# Editing a nanobody against the PpiC domain of PrsA 1

The target is the PpiC domain of foldase protein PrsA 1 from *Lactiplantibacillus plantarum*.

Target sequence: EPKVTVQHILVAKSATADKVLDALKKDSSQANFTKLAKKYSTDTTTKNDGGKLSAFDNTNTSYSSKFLTAAFKLKNGEYTTSAVKTSNGYEIIRMIK

Starting nanobody, numbered sequentially along the chain: QVQLQESGGGLVQAGGSLRLSCAASGNTSSIISMGWYRQAPGKEREFVAGIGSDYTNYADSVKGRFTISRDNAKNTVYLQMNSLKPEDTAVYYCAASVRGSDDIYWGQGTQVTVSS

The predicted pose of the binder on its target:
Amino acid sequence: EPKVTVQHILVAKSATADKVLDALKKDSSQANFTKLAKKYSTDTTTKNDGGKLSAFDNTNTSYSSKFLTAAFKLKNGEYTTSAVKTSNGYEIIRMIK
Amino acid sequence: QVQLQESGGGLVQAGGSLRLSCAASGNTSSIISMGWYRQAPGKEREFVAGIGSDYTNYADSVKGRFTISRDNAKNTVYLQMNSLKPEDTAVYYCAASVRGSDDIYWGQGTQVTVSS
Repeated sequence: EPKVTVQHILVAKSATADKVLDALKKDSSQANFTKLAKKYSTDTTTKNDGGKLSAFDNTNTSYSSKFLTAAFKLKNGEYTTSAVKTSNGYEIIRMIK
Repeated sequence: QVQLQESGGGLVQAGGSLRLSCAASGNTSSIISMGWYRQAPGKEREFVAGIGSDYTNYADSVKGRFTISRDNAKNTVYLQMNSLKPEDTAVYYCAASVRGSDDIYWGQGTQVTVSS
């Protein structure tokens, strides 16, 4: 199963997700996403590493189907231009590789 | 609301070990992830280790020396600190993120002092 490596930002409120998305419209680079994760993400495990997740395939049950579907649609360098609503909150996901 | 209480800090000689505990109480079912941060005098609080649903993450400065683990039945995370160095001296804070809040919840901190 092919694996992907992404970075993500988890926030609780859609207004916070909008702030992150507004910033990504101006600069969608990995460096800027990393800065935004440190500032906004509530995922204490990944925020200080720029939101990076360990590589996963599309069968990983630790992630919701909405998260997996959104992540696997992305090409390298693309990000979810609208927030992905999951049971944990709002996710913004960027493909690294 | 979630409350976090750290314990296990103290004075230890360089090369020694300590185990920190962070017990969570209150609305613990809403916790998404937990972790440890530390703050030395005159420095900003920095990430040490975190534990989520299926992974752990460590700051480079502690990799190979510190291990984070979790006992879900007790709503407690642990930080096993081995091969301690004087530069590990800091107040160690437990942190948690919870579903529905953009805030990170913090404990009161526990002092770790590593003497040479």

All structures here are computer models, and every statement about binding is a prediction drawn from them, not a measurement.

## 1. S97Q

The first candidate, S97Q in CDR3, is predicted to diminish binding. The binder's Ser97 rests against target Thr42 and hydrogen-bonds to its backbone. Glutamine can also form hydrogen bonds, but its polar group sits farther out, probably too far for such a close approach. The model cannot place this candidate reliably, so the starting nanobody remains the working design.

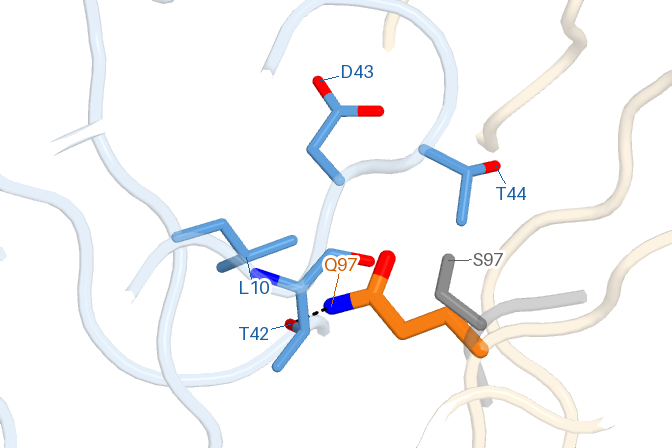
The S97Q edit near target Thr42, Asp43 and Thr44, with the old side chain gray, the new one orange and target residues blue. Only one of the repeated predictions is pictured each time, with dashes for its possible hydrogen bonds; some don't hold up in repeat predictions, and the text doesn't count them.

## 2. D102V

With D102V, also in CDR3, predicted affinity decreases. The binder's Asp102 lies against target Ala12 and the helical Thr16, hydrogen-bonding to the backbone of the former and the side chain of the latter. Valine has no polar group to continue these bonds, a likely reason for the loss, although its binding pose is uncertain. Asp102 stays.

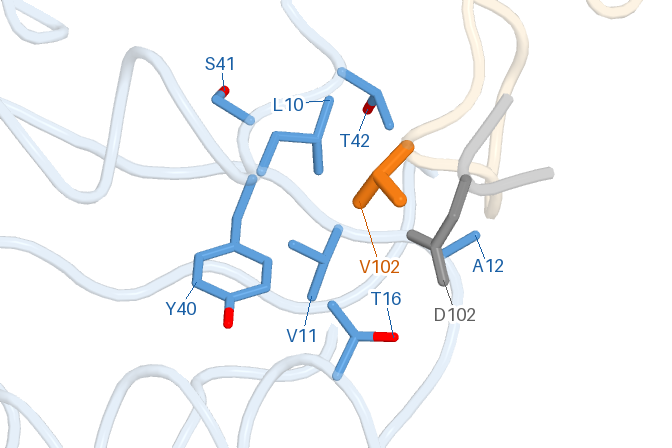
The D102V edit near target Ala12 and Thr16, with the variant overlaid on the earlier design's pose.

## 3. G35A

G35A, in CDR1, comes out ahead in the prediction. Gly35 only grazes target Thr44, whereas the methyl group of alanine settles against it. The added carbon appears to fill a small gap without crowding its neighbors. Ala35 becomes part of the working design.

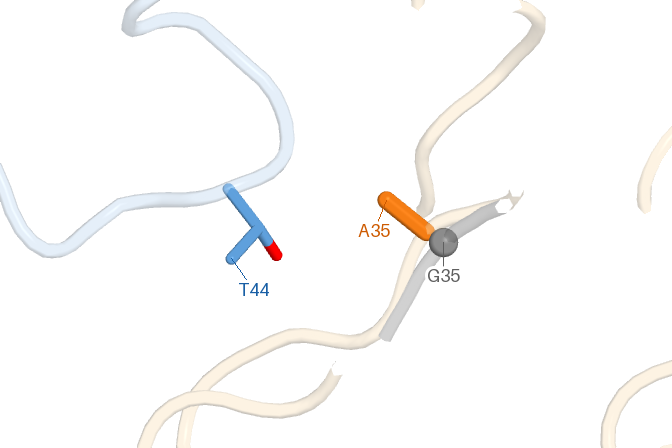
The G35A edit beside target Thr44.

## 4. G50A

For G50A, in CDR2, the predicted effect is negative. Gly50 makes only faint contact with target Thr45, much as Gly35 did with Thr44, but here the alanine candidate has no dependable pose. Faint contact need not mean spare room: this position may lack space for a methyl group, or may rely on glycine's backbone flexibility. Gly50 is kept.

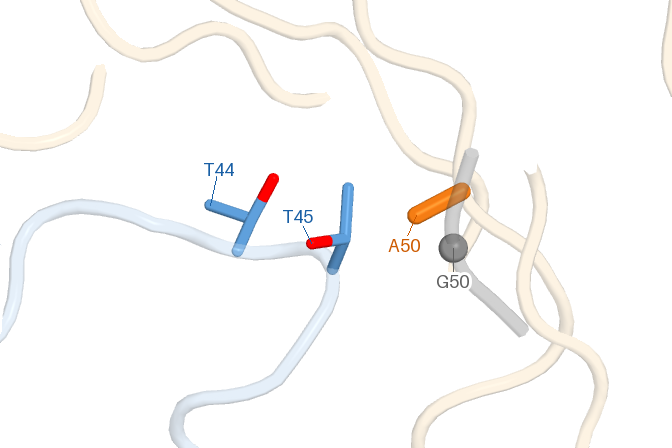
The G50A edit beside target Thr44 and Thr45.

## 5. Y55N

Y55N, in CDR2, leaves predicted affinity about the same. The binder's Tyr55 hydrogen-bonds to target Asp43 and leans on Thr45, Thr46 and Leu53, while the smaller asparagine only brushes Leu53. Binder Ile51 also loses its backbone hydrogen bond to target Thr45, and binder Arg99 its close fit against Asn88. The contacts do not explain why these losses cost so little. The working design keeps Tyr55.

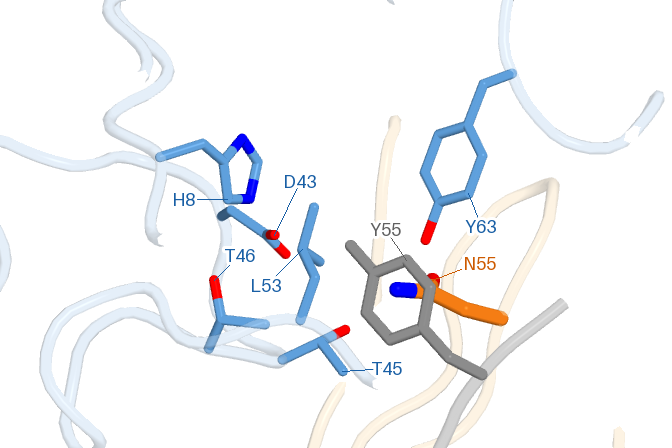
The Y55N edit near target Asp43, Thr45, Thr46 and Leu53.

## 6. S97I

S97I is predicted to diminish binding sharply. Isoleucine removes the hydroxyl with which the binder's Ser97 bonds to the backbone of target Thr42, and puts a branched hydrocarbon in its place. No reliable pose emerges. Lost hydrogen bonding and crowding are both plausible causes, and the edit is dropped.

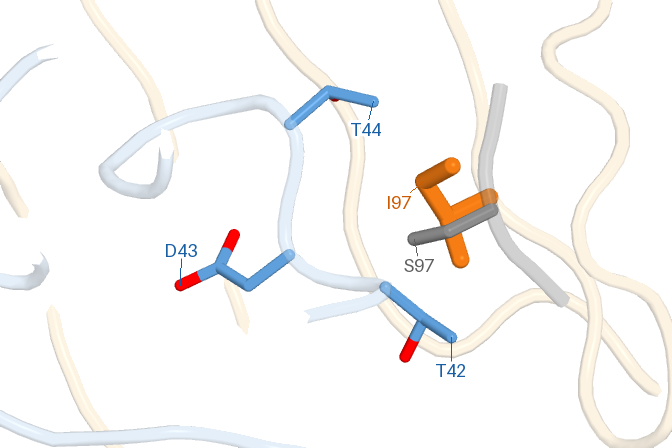
The S97I edit near target Thr42, Asp43 and Thr44.

## 7. G52R

Predicted affinity increases with G52R, in CDR2. Gly52 contributes a backbone hydrogen bond to target Thr45, whereas arginine extends a positive side chain to form a salt bridge with target Asp43.

There are losses elsewhere: the hydrogen bonds from binder Tyr37 to target Asn48 and from the Ile51 backbone to target Thr45 disappear, and binder Asp54 no longer sits snugly on target Ser62. The new charge pair seems to outweigh them. Arg52 joins Ala35 in the working design.

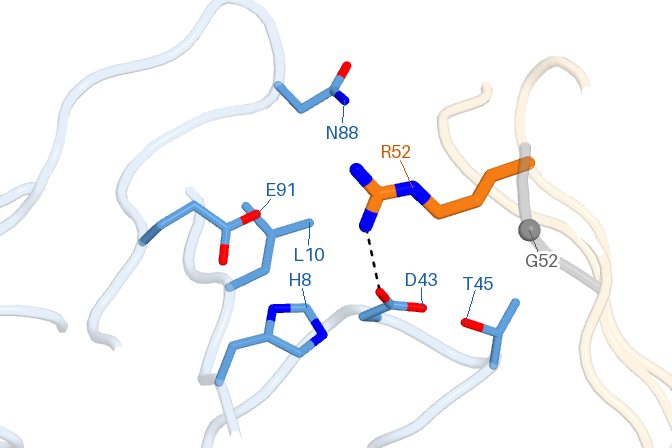
The G52R edit near target His8, Asp43 and Thr45.

## 8. R99Y

The R99Y candidate, edited in CDR3, comes out behind in the prediction. The binder's Arg99 hydrogen-bonds to target Asn88 and to the backbone of Ser87. Tyrosine makes only glancing contact with either. Its rigid ring and single hydroxyl seem a poor substitute for arginine's flexible reach and multiple donors along this polar loop, and Arg99 is retained.

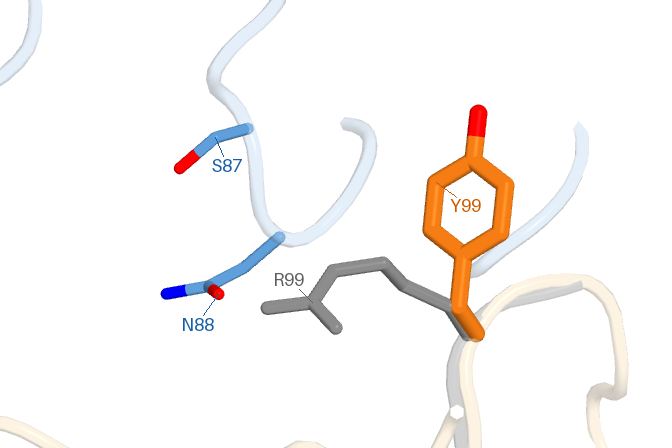
The R99Y edit beside target Ser87 and Asn88.

## 9. Y55A

Y55A makes no appreciable difference to predicted affinity. In the working design, which now contains Arg52, the binder's Tyr55 rests only on target Leu53. Alanine has no lasting contact with the target, while binder Tyr37 regains its hydrogen bond to target Asn48. Together with Y55N, this suggests that the ring contributes little overall. With no gain from removing it, Tyr55 stays.

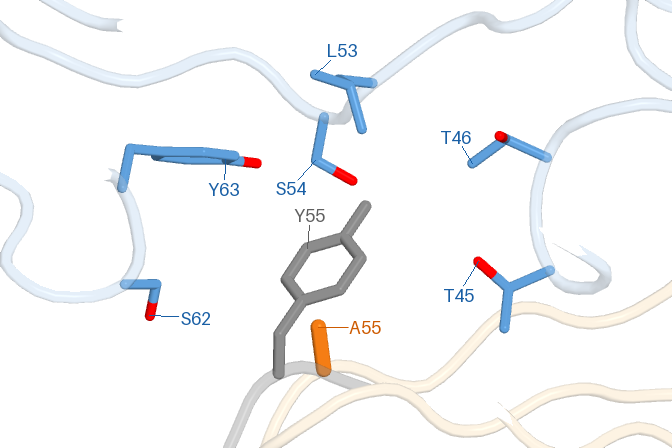
The Y55A edit near target Leu53 and Ser54.

## 10. G50T

Predicted affinity is much lower with G50T. Threonine brings a hydroxyl and a branch next to the backbone, where the binder's Gly50 just reaches target Thr45. The resulting pose is too uncertain to interpret. Since even alanine is unfavorable here, the larger penalty fits a shortage of space, and glycine remains.

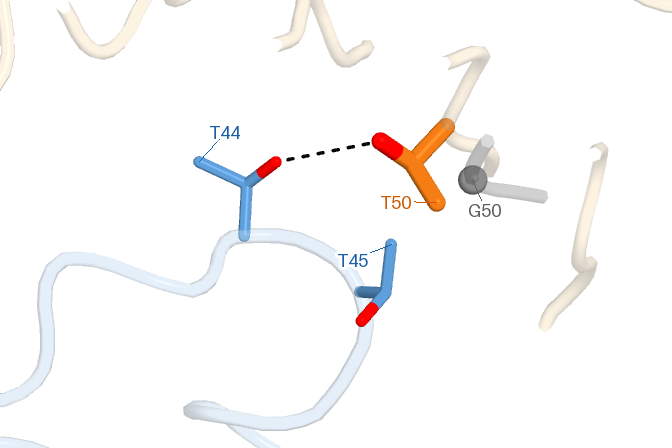
The G50T edit beside target Thr44 and Thr45.

## 11. D102Y

D102Y has a negative predicted effect. Tyrosine lies against target Lys13, giving up aspartate's hydrogen bonds and close contact with Ala12 and Thr16. Binder Ser33 trades its bond to the target Thr44 backbone for one to Asp43, Ser97 loses its close fit on target Thr42, and Tyr55 gains contact with target Ser54. These new contacts apparently do not make up for the lost ones, so the edit is set aside.

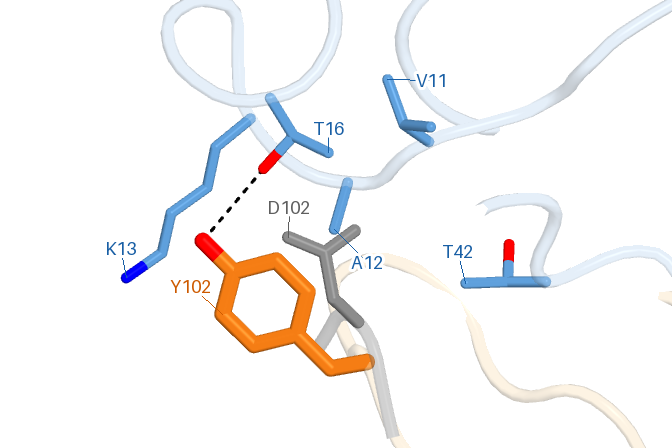
The D102Y edit near target Ala12, Lys13 and Thr16.

## 12. D102N

The conservative edit D102N is predicted to diminish binding. Asparagine is nearly the size of aspartate, yet it leaves target Ala12 and Thr16 and rests on Thr42. Binder Tyr37 gains a hydrogen bond to target Asn48 and binder Tyr55 gains contact with Thr46, without offsetting the loss. Size and polarity alone thus seem insufficient: the site probably favors the carboxylate, a charged and strong hydrogen-bond acceptor. Asp102 is kept.

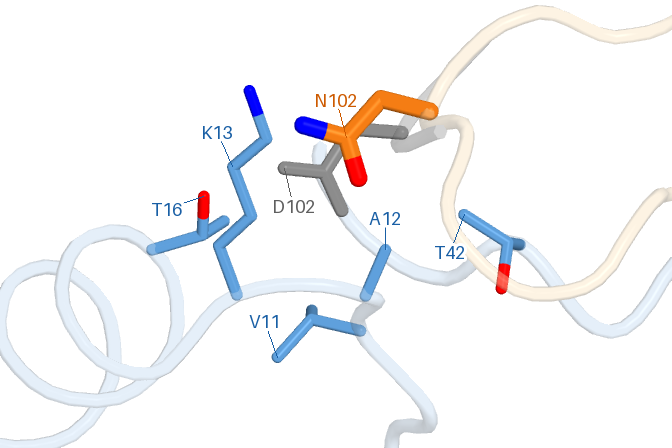
The D102N edit near target Ala12, Thr16 and Thr42.

## 13. D102I

With D102I, predicted affinity is lower. Like tyrosine, isoleucine contacts target Lys13 in place of Ala12 and Thr16. Binder Ser33 shifts its hydrogen bonds from target Thr44 to Asp43 and Thr45, Tyr37 bonds to target Asn48, and Ser97 loses its close fit on target Thr42. Valine, tyrosine, asparagine and isoleucine differ in shape but all lack the carboxylate, which points to that group as the important feature. The working design is unchanged.

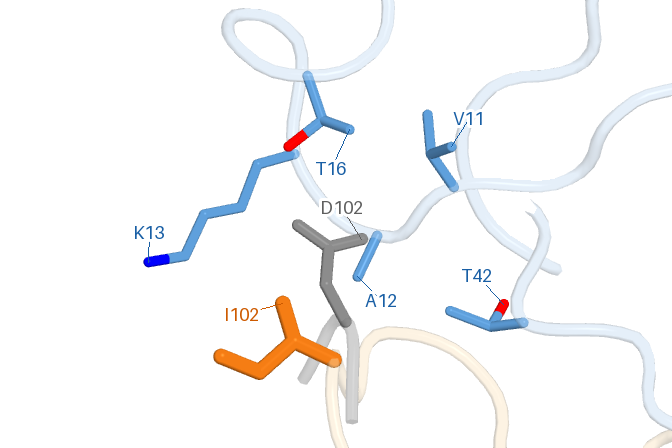
The D102I edit near target Ala12, Lys13 and Thr16.

## 14. S97F

S97F comes out far behind in the prediction. A bulky ring with no hydrogen-bonding group replaces the binder's small serine beside the backbone of target Thr42, and the model finds no convincing arrangement for the complex. As with glutamine and isoleucine, the side chain is probably too large for the site. Ser97 stays.

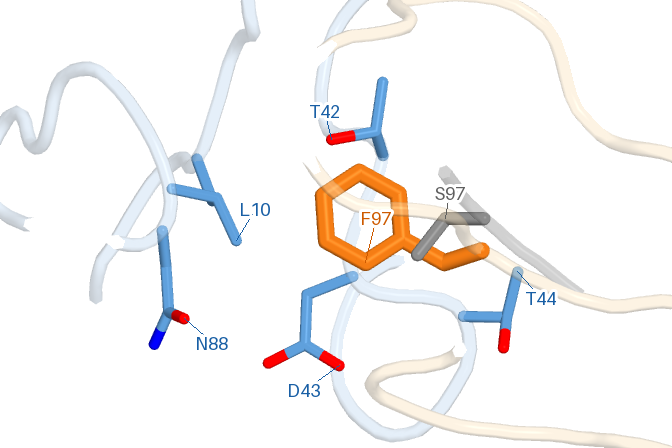
The S97F edit near target Thr42, Asp43 and Thr44.

## 15. S33F

S33F, in CDR1, is predicted to boost binding greatly. The binder's Ser33 hydrogen-bonds to both the backbone and side chain of target Thr44. Phenylalanine gives up these bonds and lays its ring against Asp43 and Thr45.

Its neighbors adjust too. Binder Tyr37 now rests on target Thr44, and Arg52 gains both a hydrogen bond and close contact with target Thr45, although Ser97 loses its close fit on target Thr42. The gain plausibly comes from a tighter overall fit around this loop, whose threonines offer methyl groups as well as hydroxyls. The same substitution can therefore have opposite predicted effects at positions 33 and 97. Phe33 enters the working design.

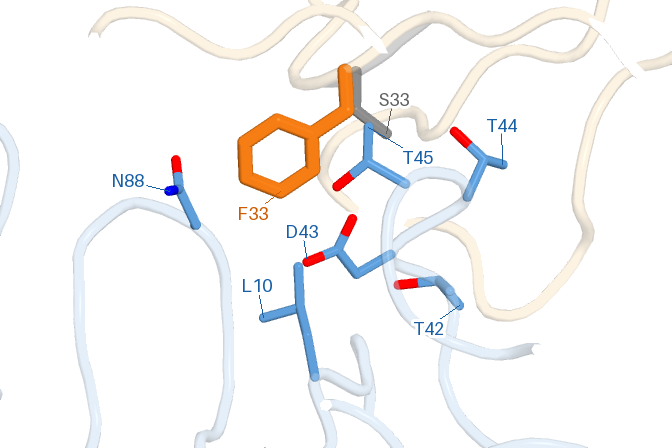
The S33F edit near target Asp43, Thr44 and Thr45.

## 16. G50L

Predicted affinity decreases steeply with G50L. Leucine puts a large nonpolar side chain where the binder's Gly50 lightly meets target Thr45, and the candidate cannot be positioned with confidence. Alanine, threonine and leucine all fall behind, the larger two by more, consistent with a site that has no room for a side chain. Gly50 is retained.

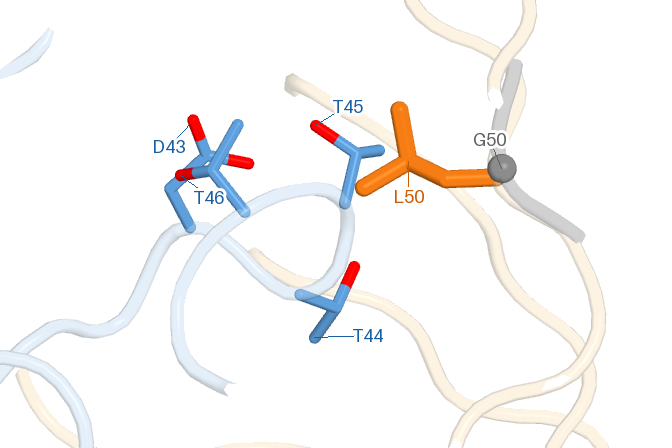
The G50L edit near target Thr44 and Thr45, with the variant overlaid on the earlier design's pose.

## 17. S97V

For S97V, the predicted effect is strongly negative. In the working design, the binder's Ser97 hydrogen-bonds to the backbones of target Thr42 and Thr44 and to the Thr44 side chain. Valine is only modestly larger, but it is branched and has no hydroxyl, and it yields no trustworthy pose. With polar glutamine also unfavorable, the position appears to need both small size and hydrogen bonding. Serine stays.

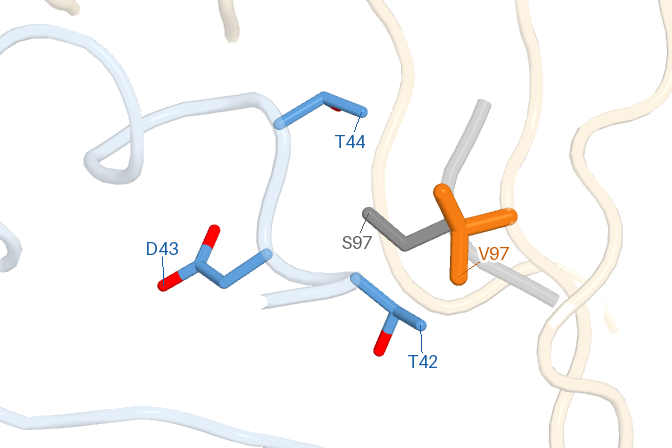
The S97V edit near target Thr42, Asp43 and Thr44.

## What the target wants from a binder

The best design carries S33F+G35A+G52R. Its predicted affinity is much higher than that of the starting nanobody, and its interface is modeled with confidence.

Final sequence: QVQLQESGGGLVQAGGSLRLSCAASGNTSSIIFMAWYRQAPGKEREFVAGIRSDYTNYADSVKGRFTISRDNAKNTVYLQMNSLKPEDTAVYYCAASVRGSDDIYWGQGTQVTVSS

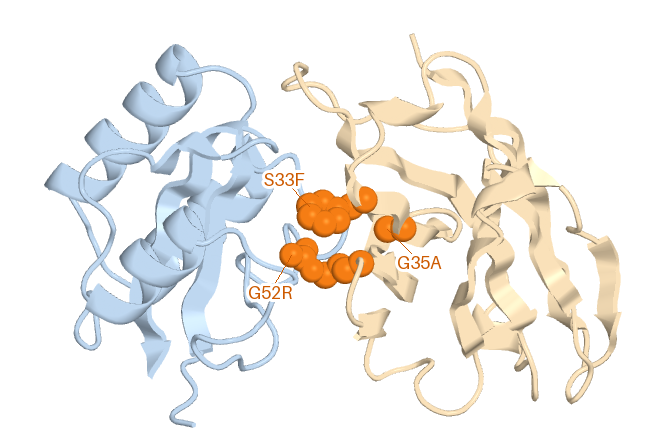
The whole final complex, with the target pale blue, the binder pale orange and the side chains that differ from the start as orange spheres.

The modeled interface centers on the target loop from Thr42 to Thr45. Here the predictions favor close-fitting nonpolar groups: an aromatic ring at binder position 33 against Asp43 and Thr45, and a methyl group at position 35 against Thr44. They also favor arginine at position 52, whose long, positive side chain pairs with Asp43 and hydrogen-bonds to Thr45. Binder Tyr37, Phe47, Asn57, Ala95 and Ile104 help enclose this loop, although their contributions are untested.

In CDR3, the predictions favor keeping specific polar groups: the compact hydroxyl of Ser97 for target Thr42 and Thr44, the donors of Arg99 for Ser87 and Asn88, and the carboxylate of Asp102 for Ala12 and Thr16. Binder position 55 is more tolerant, with tyrosine, asparagine and alanine giving similar predicted affinity.

The predictions argue against adding a side chain at binder position 50, enlarging Ser97 or removing its hydroxyl, exchanging Arg99 for tyrosine, and neutralizing Asp102, even with asparagine. They favor adding bulk only where the target loop leaves room for it, while preserving the CDR3 hydrogen bonds.